Designing a minibinder against RuvB

The target is a segment of RuvB from Bacillales, the helicase that drives branch migration of Holliday junctions in DNA. The site spans its N-terminus, a largely nonpolar face of its first helix, the following loop and neighbouring helical surfaces that carry acidic side chains.

Target sequence: MTEGLAREALTLLQVDPRGLDTIDQRLLTTIIASFRGGPVGLDTIAASIGEERETIEDMQEPYLLQIGFLQRTPRGRLVTDAAYEHLGLTKSE

Starting binder, 64 residues: IDYLNLDGLSPDEREVKMSALLAMLRHWLLNGGNVSDEEGARVFNEHAERAKERVARRRARAAQ

The predicted pose of the binder on its target:
């Protein structure tokens, strides 16, 4: 894959420079706004953003875990400081 | 593989292709752009198969 193809792919896919699509952004901002950054269960997240759990498990969660924007805990998923920084948001404390 | 051409695709085929393209792009980003054409195609095809399975499961549920 070339840089030129990657640039055209970003445009076609309508994703940001880190490869986040609209669903990724809604997922992260919903956890931040509605659940104070977590912890929150995946079924609750899916219901809150109107997506299937399966889509989130396949398309969203693996990548967000890989880049360190999301964490798994025994109590659910947390949004990380890196994700807050990427979105330009401040933690509610 | 013609990664950017969506002409003539059904909505399901479009979803499969766009899912696979996104996975390939993300792999490229994670590796700092150091992804051969072979490795890129492998990632694309792997995720195309996963997306096809996901779409098939969705269709099976809708038919019940």
């Amino acid at each position: 894959m070339t840089e030129g193809l990657a640039r055209e792919a970003l445009t076609l896919l309508q994703v940001d420079p880190r490869g986040l699509d609209t669903i990724d952004q809604r997922l992260l901002t919903t956890i931040i706004a509605s659940f104070r950054g977590g912890p929150v269960g995946l079924d609750t997240i899916a219901a809150s953003i109107g997506e299937e759990r399966e889509t989130i498990e396949d398309m969203q969660e693996p990548y967000l875990l890989q880049i360190g924007f999301l964490q798994r805990t025994p109590r659910g998923r947390l949004v990380t400081d890196a994700a807050y920084e990427h979105l330009g948001l401040t933690k509610s404390e | 593989i013609d990664y950017l051409n969506l002409d003539g695709l059904s909505p399901d085929e479009r979803e499969v292709k766009m899912s696979a393209l996104l996975a390939m792009l993300r792999h490229w980003l994670l590796n700092g752009g150091n992804v051969s054409d072979e490795e890129g195609a492998r990632v694309f095809n792997e995720h195309a198969e996963r997306a096809k399975e996901r779409v098939a499961r969705r269709r099976a549920r809708a038919a019940q």

All structures here are predictions, and every verdict on binding is computed from them, not measured.

At the start, the binder's first helix lays Met18, Leu21, Leu22, Leu25 and Trp28 along the target's first helix, while its Arg26 pairs with target Asp24. Arginines on the binder's second helix reach toward other acidic residues. Each round mutates the working design, the best binder so far. Residues belong to the binder unless marked as the target's.

Q: What does M24I/R58S do?

A: The predicted effect is negative. Met24 rests against target Met1, which Ile24 only grazes, and Leu25, Val35 and Asp37 lose contacts with that residue too. Position 58 has no lasting contact either way, so a loosened hold on the target's N-terminus is the likelier cause.

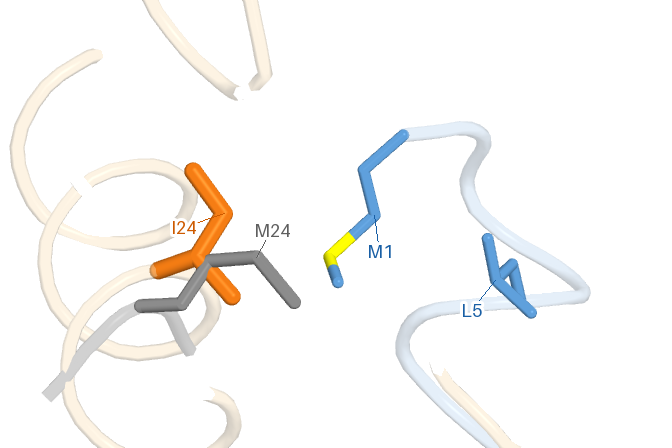
M24I beside target Met1 and Leu5, with the old side chain gray, the new one orange and target residues blue. In every panel, a dashed line is a polar contact in that particular model; the text goes by what most predictions agree on, which may be fewer bonds.

Q: How does Y3S/R54N fare?

A: It has a negative predicted effect. In the opening loop, serine keeps little of Tyr3's contact with target Leu5. On the second helix, asparagine gives up Arg54's contacts with target Asp58 and Met59. Either shortening could be responsible.

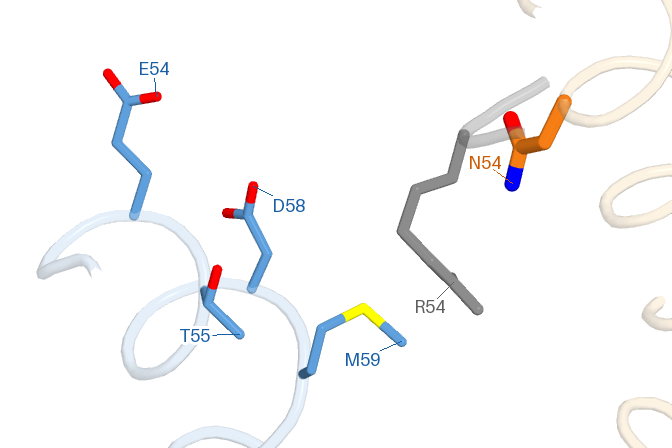
R54N near target Glu54, Asp58 and Met59.

Q: What happens with L21I/R26F?

A: The predicted effect is strongly negative, and the binder cannot be placed reliably. Leu21 lay against target Ala9 and Leu13, while Arg26 bonded to target Asp24 and the backbone of target Gly19 and Met59. Phenylalanine cannot supply those polar bonds, though the branched isoleucine may also fit poorly.

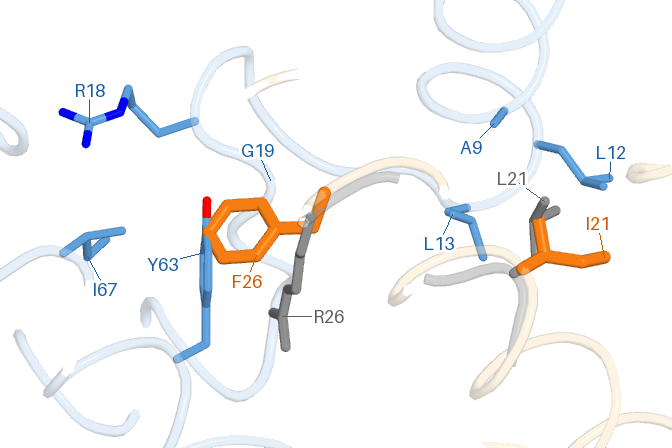
L21I/R26F overlaid on the earlier pose, near target Ala9, Leu13, Gly19 and Tyr63.

Q: What about M18K/E49D?

A: The predicted effect is positive, and both mutations enter the working design. Met18 touched target Leu12 and Leu13, and Lys18 retains the latter, presumably through its hydrocarbon stem. Position 49 makes no stable contact before or after. The contacts do not explain the gain.

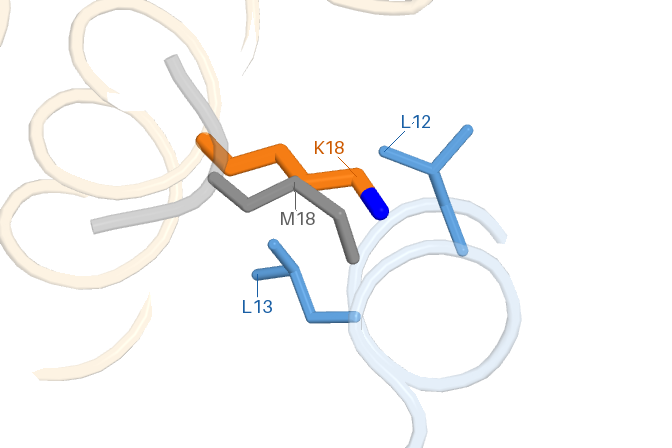
M18K beside target Leu12 and Leu13.

Q: What follows from W28Y/L30P?

A: A large negative effect is predicted. Tyr28 preserves much of the tryptophan's packing, with its hydrogen bond moving from the backbone of target Met1 to that of target Glu3. Pro30 only brushes target Tyr63 and Gln66, where leucine sat firmly. Proline also lacks a backbone NH and may distort the end of the binder's first helix.

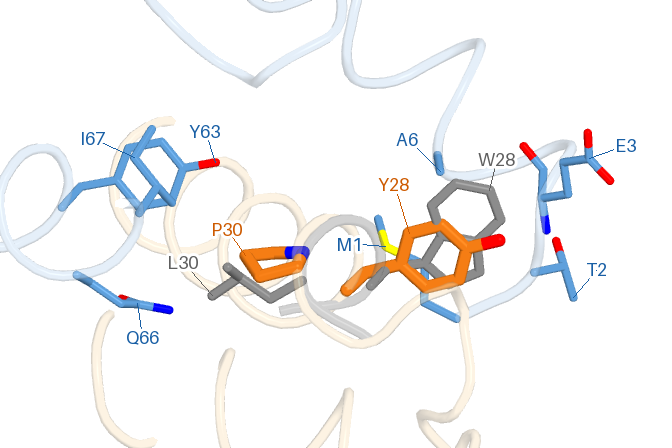
W28Y/L30P with target Met1, Glu3, Tyr63 and Gln66.

Q: How does R26K/W28M compare?

A: Its predicted effect is negative. Lys26 keeps the salt bridge to target Asp24 but bonds to the target backbone at Met59 instead of Gly19. Met28 touches only target Met1, losing the indole's hydrogen bond and broad coverage. Conserving charge and nonpolar character is apparently not enough for this pair.

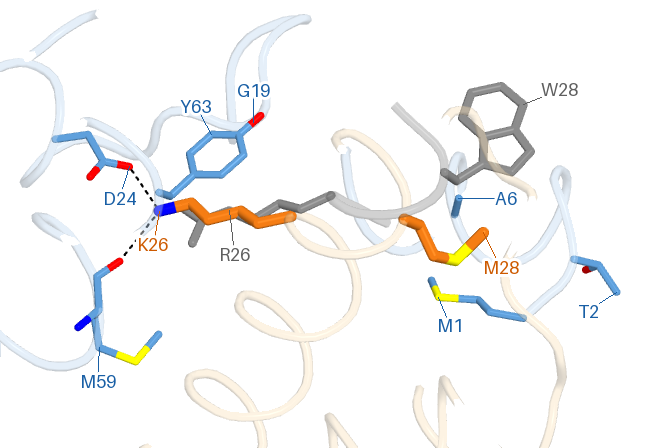
R26K/W28M with target Met1, Gly19, Asp24 and Met59.

Q: What does L22Y/V35A bring?

A: The computed effect is strongly negative. Leu22 touched target Leu13; tyrosine also reaches target Val15 and Met59 and hydrogen-bonds to target Gly19, Asp21 and Asp24. Meanwhile, loop position 35 loses its backbone bond to target Met1, and Leu29 leaves target Arg18. These losses, or the cost of burying polar groups, may outweigh the new contacts.

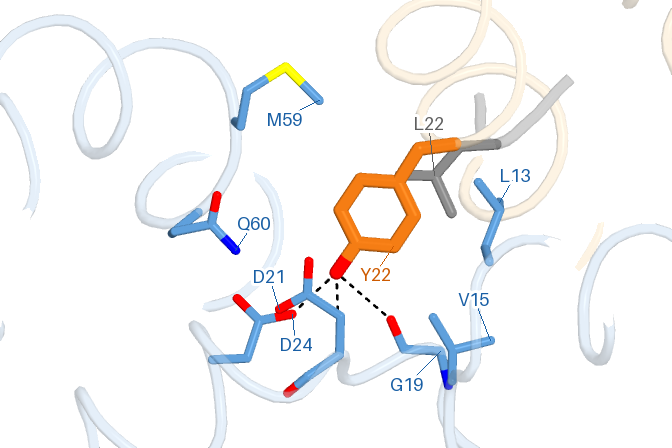
L22Y among target Leu13, Val15, Gly19, Asp21 and Asp24.

Q: And L21F/R54L?

A: This round is predicted to be negative. Phe21 extends beyond target Ala9 and Leu13 to target Met1, Leu5 and Leu12, while Leu54 keeps the arginine's contact with target Met59. The ring may be too bulky, or the lost charge may matter near this acidic surface.

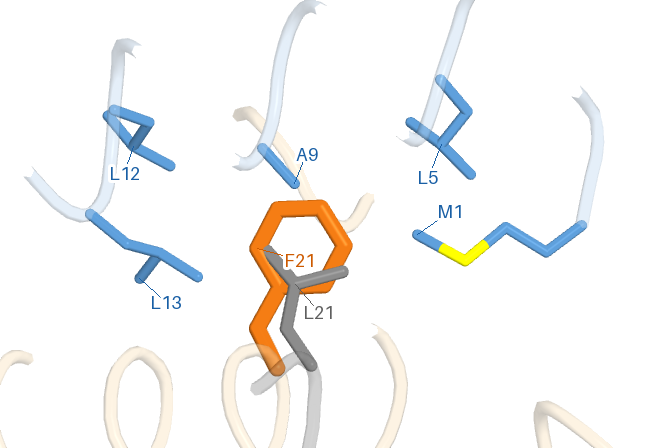
L21F against target Met1, Leu5, Ala9, Leu12 and Leu13.

Q: What comes of L30H/R54Y?

A: The effect is negative in the prediction. His30 merely skims target Gln66 and lacks leucine's contact with target Tyr63, suggesting that this patch prefers a nonpolar partner. Tyr54 still meets target Met59, but its missing charge could contribute.

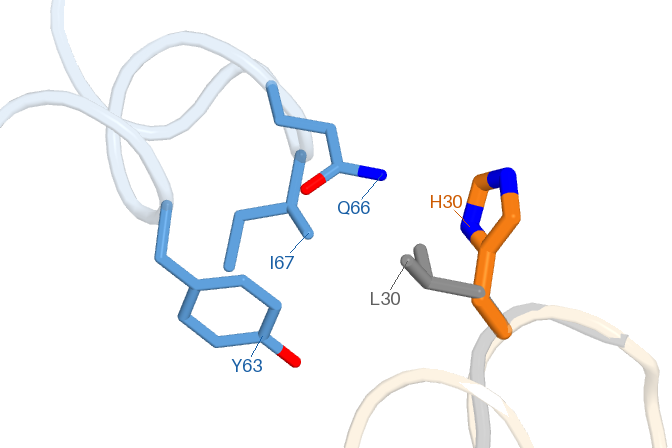
L30H near target Tyr63, Gln66 and Ile67.

Q: What does V35Y/D37L change?

A: The predicted effect is sharply negative. Val35 and Asp37 both hydrogen-bonded to the backbone of target Met1. Now Tyr35 leans on that residue, Leu37 hardly reaches it, and both bonds are gone. Nonpolar contact seems a poor substitute here.

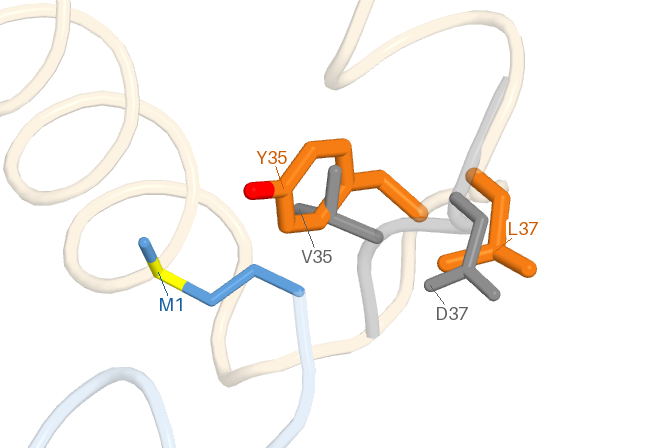
V35Y/D37L around target Met1.

Q: How does Y3W/L30M turn out?

A: The predicted effect is essentially neutral, so the working design stays. Trp3 covers target Leu5 as tyrosine did. Met30 keeps target Tyr63 and Gln66 and adds target Ile67, while Leu4 gains target Ala9 and Leu12. The extra contact brings no clear benefit.

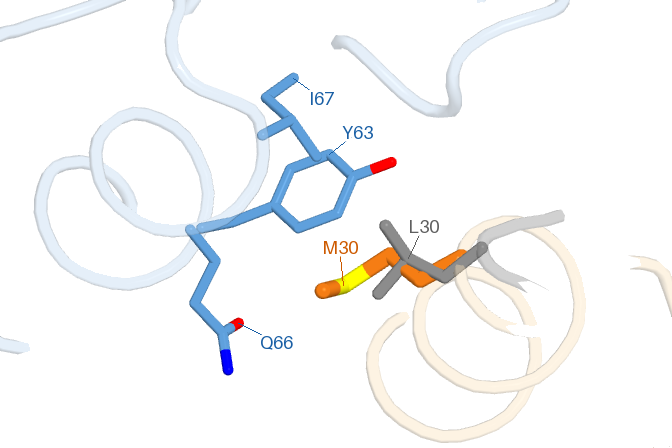
L30M beside target Tyr63, Gln66 and Ile67.

Q: What is the effect of I1P/E53A?

A: It is predicted to be positive, and both mutations are kept. Neither position holds on to the target before or after, although Leu4 gains contact with target Ala9. The benefit may be indirect: proline could restrain the opening loop, and alanine could favor the second helix.

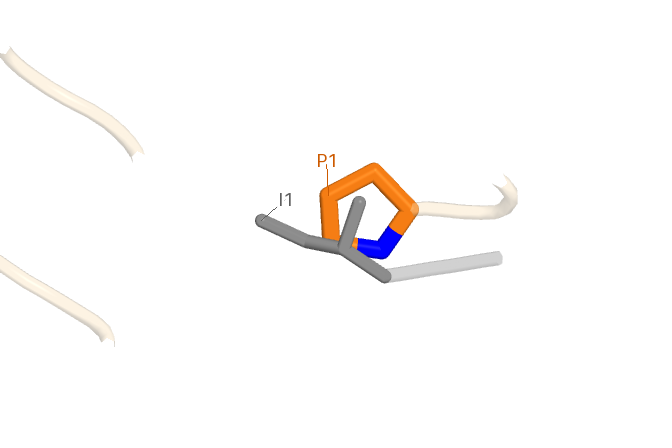
I1P, with no target residue near enough to show.

Q: Where does L30I/E38D lead?

A: The predicted effect is positive, and the pair joins the working design. Ile30 retains target Tyr63 and Gln66 and adds target Ile67, while Tyr3 slips from target Leu5. Position 38 has no persistent contact in either form. Isoleucine's shape may suit the patch, but its contribution cannot be separated from that of Asp38.

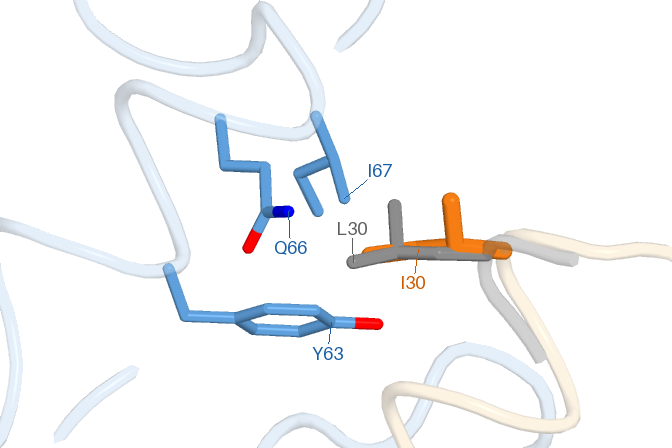
L30I against target Tyr63, Gln66 and Ile67.

Q: What happens with L22F/M24F?

A: A strongly negative effect is computed. Phe22 spreads from target Leu13 to target Val15, Asp21 and Met59, and Phe24 from target Met1 to target Leu5 and Ala6. However, Leu4 and Leu21 lose target Ala9, and Leu25 loses target Met1. The rings may wedge apart surfaces that already fit.

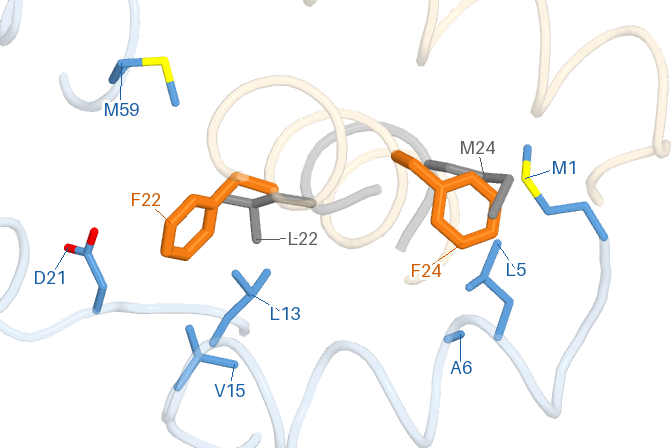
L22F/M24F with target Met1, Leu5, Leu13, Val15 and Met59.

Q: How does L21K/R26M fare?

A: The predicted effect is heavily negative, with no dependable placement of the binder. Lysine puts a charge where Leu21 met nonpolar target Ala9 and Leu13, and methionine cannot reproduce Arg26's salt bridge to target Asp24. Either could undermine the interface.

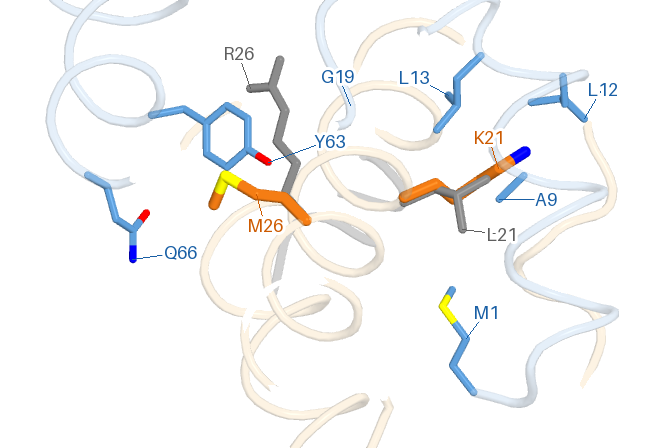
L21K/R26M overlaid on the earlier pose, near target Ala9, Leu13, Gly19 and Tyr63.

Q: What about Y3A/L22I?

A: The prediction shows a large negative effect. Ala3 drops an already faint contact with target Leu5. Ile22 keeps target Leu13 and adds target Val15, and Arg26 gains polar bonds, but Leu6, Leu21 and Leu25 lose target Leu12, Ala9 and Met1, respectively. Branching near the backbone at position 22 may shift how the helix sits.

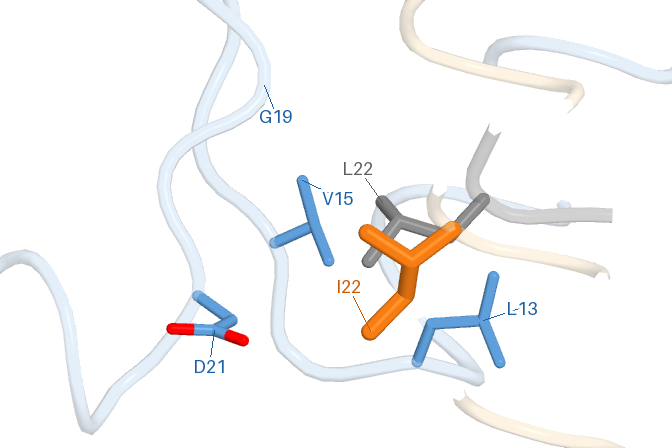
L22I near target Leu13, Val15, Gly19 and Asp21.

Q: What does L21F/I30M do?

A: Its predicted effect is strongly negative. Met30 meets the same target residues as isoleucine. Phe21 again adds target Met1, Leu5 and Leu12, while Leu4 loses target Ala9 and Leu6 loses target Leu12. The ring may displace the binder's own loop, though replacing Ile30 could also be costly.

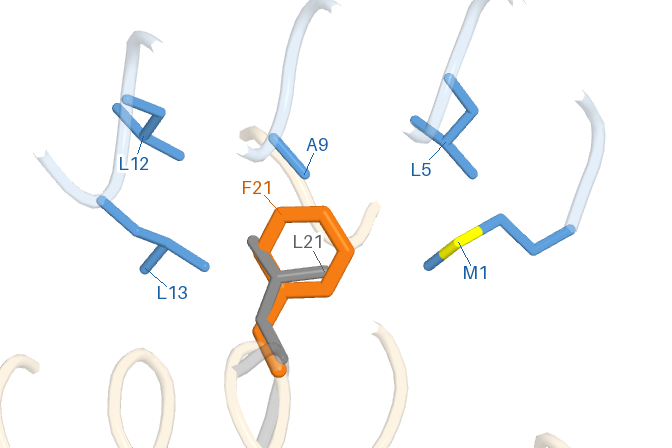
L21F among target Leu5, Ala9, Leu12 and Leu13.

Q: How does L25Y/W28I compare?

A: The computed effect is negative by a wide margin. Tyr25 keeps target Ala6, Ala9 and Leu10 but trades target Met1 for Val15. Ile28 loses the tryptophan's hydrogen bond and its contacts with target Glu3 and Ala6. Together they probably leave the start of the target less well held.

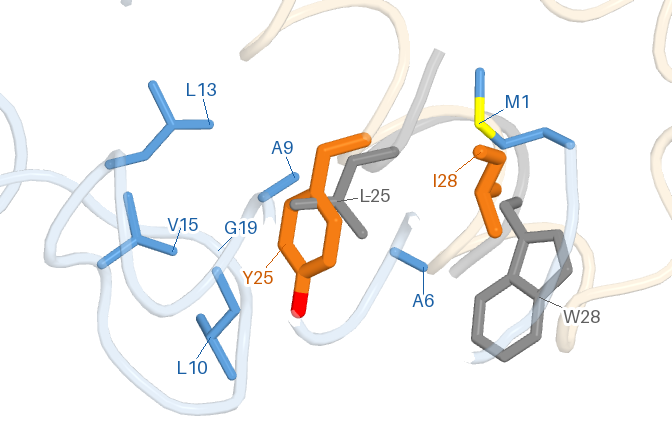
L25Y/W28I with target Met1, Ala6, Ala9, Leu10 and Val15.

Q: What comes of L25M/R26G?

A: The predicted effect is strongly negative, and no trustworthy arrangement of the complex emerges. Glycine removes the side chain that engaged target Gly19, Asp24 and Tyr63, and it tends to destabilize helices. Flexible methionine may also fill Leu25's place on the target's first helix less well.

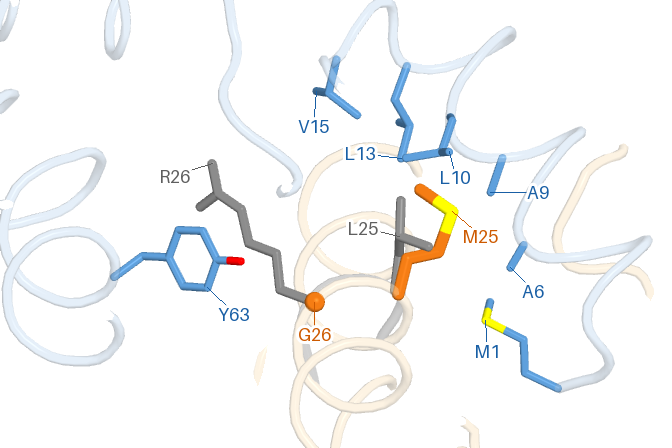
L25M/R26G overlaid on the earlier pose, near target Ala6, Ala9, Leu10 and Tyr63.

The best design overall carries I1P/M18K/L30I/E38D/E49D/E53A. It is predicted to be far better than the starting binder, and its interface is modelled with confidence.

Final sequence: PDYLNLDGLSPDEREVKKSALLAMLRHWLINGGNVSDDEGARVFNEHADRAKARVARRRARAAQ

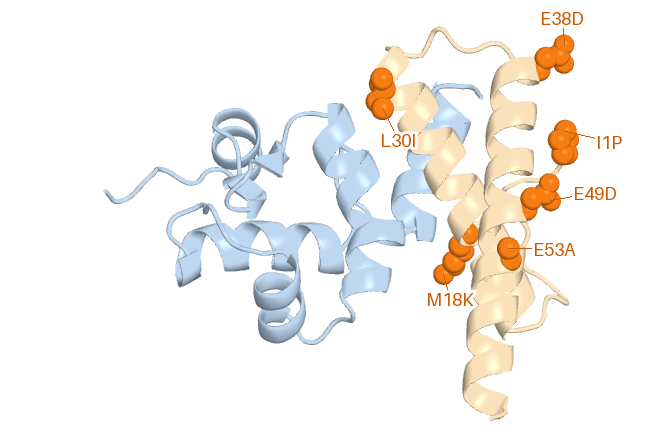
The final complex, with the target pale blue, the binder pale orange and side chains changed from the start as orange spheres.

The predictions favor moderately sized nonpolar side chains against the target's N-terminus and first helix: Leu21, Leu22, Met24 and Leu25, supported by Leu4 and Leu6 from the loop. Lysine is accepted at position 18. They also favor hydrogen bonds to the backbone of target Met1, supplied by Asp37 and by Trp28, whose broad ring covers target Glu3 and Ala6 as well.

Across the site, the preferred design keeps Arg26 for target Gly19, Asp24 and Tyr63, Leu29 against target Arg18, and aliphatic Ile30 against target Tyr63, Gln66 and Ile67. On the second helix, Arg54 meets target Met59 and Arg61 pairs with target Glu54. Positions outside the interface deserve attention too, since every improvement includes one.

Because the mutations come in pairs, these individual preferences are inferences. With that caution, the predictions argue against aromatic rings at positions 21, 22, 24 and 25, an uncharged residue at 26, a smaller one at 28, and proline or histidine at 30. They favor preserving the existing fit over adding contacts that disturb it.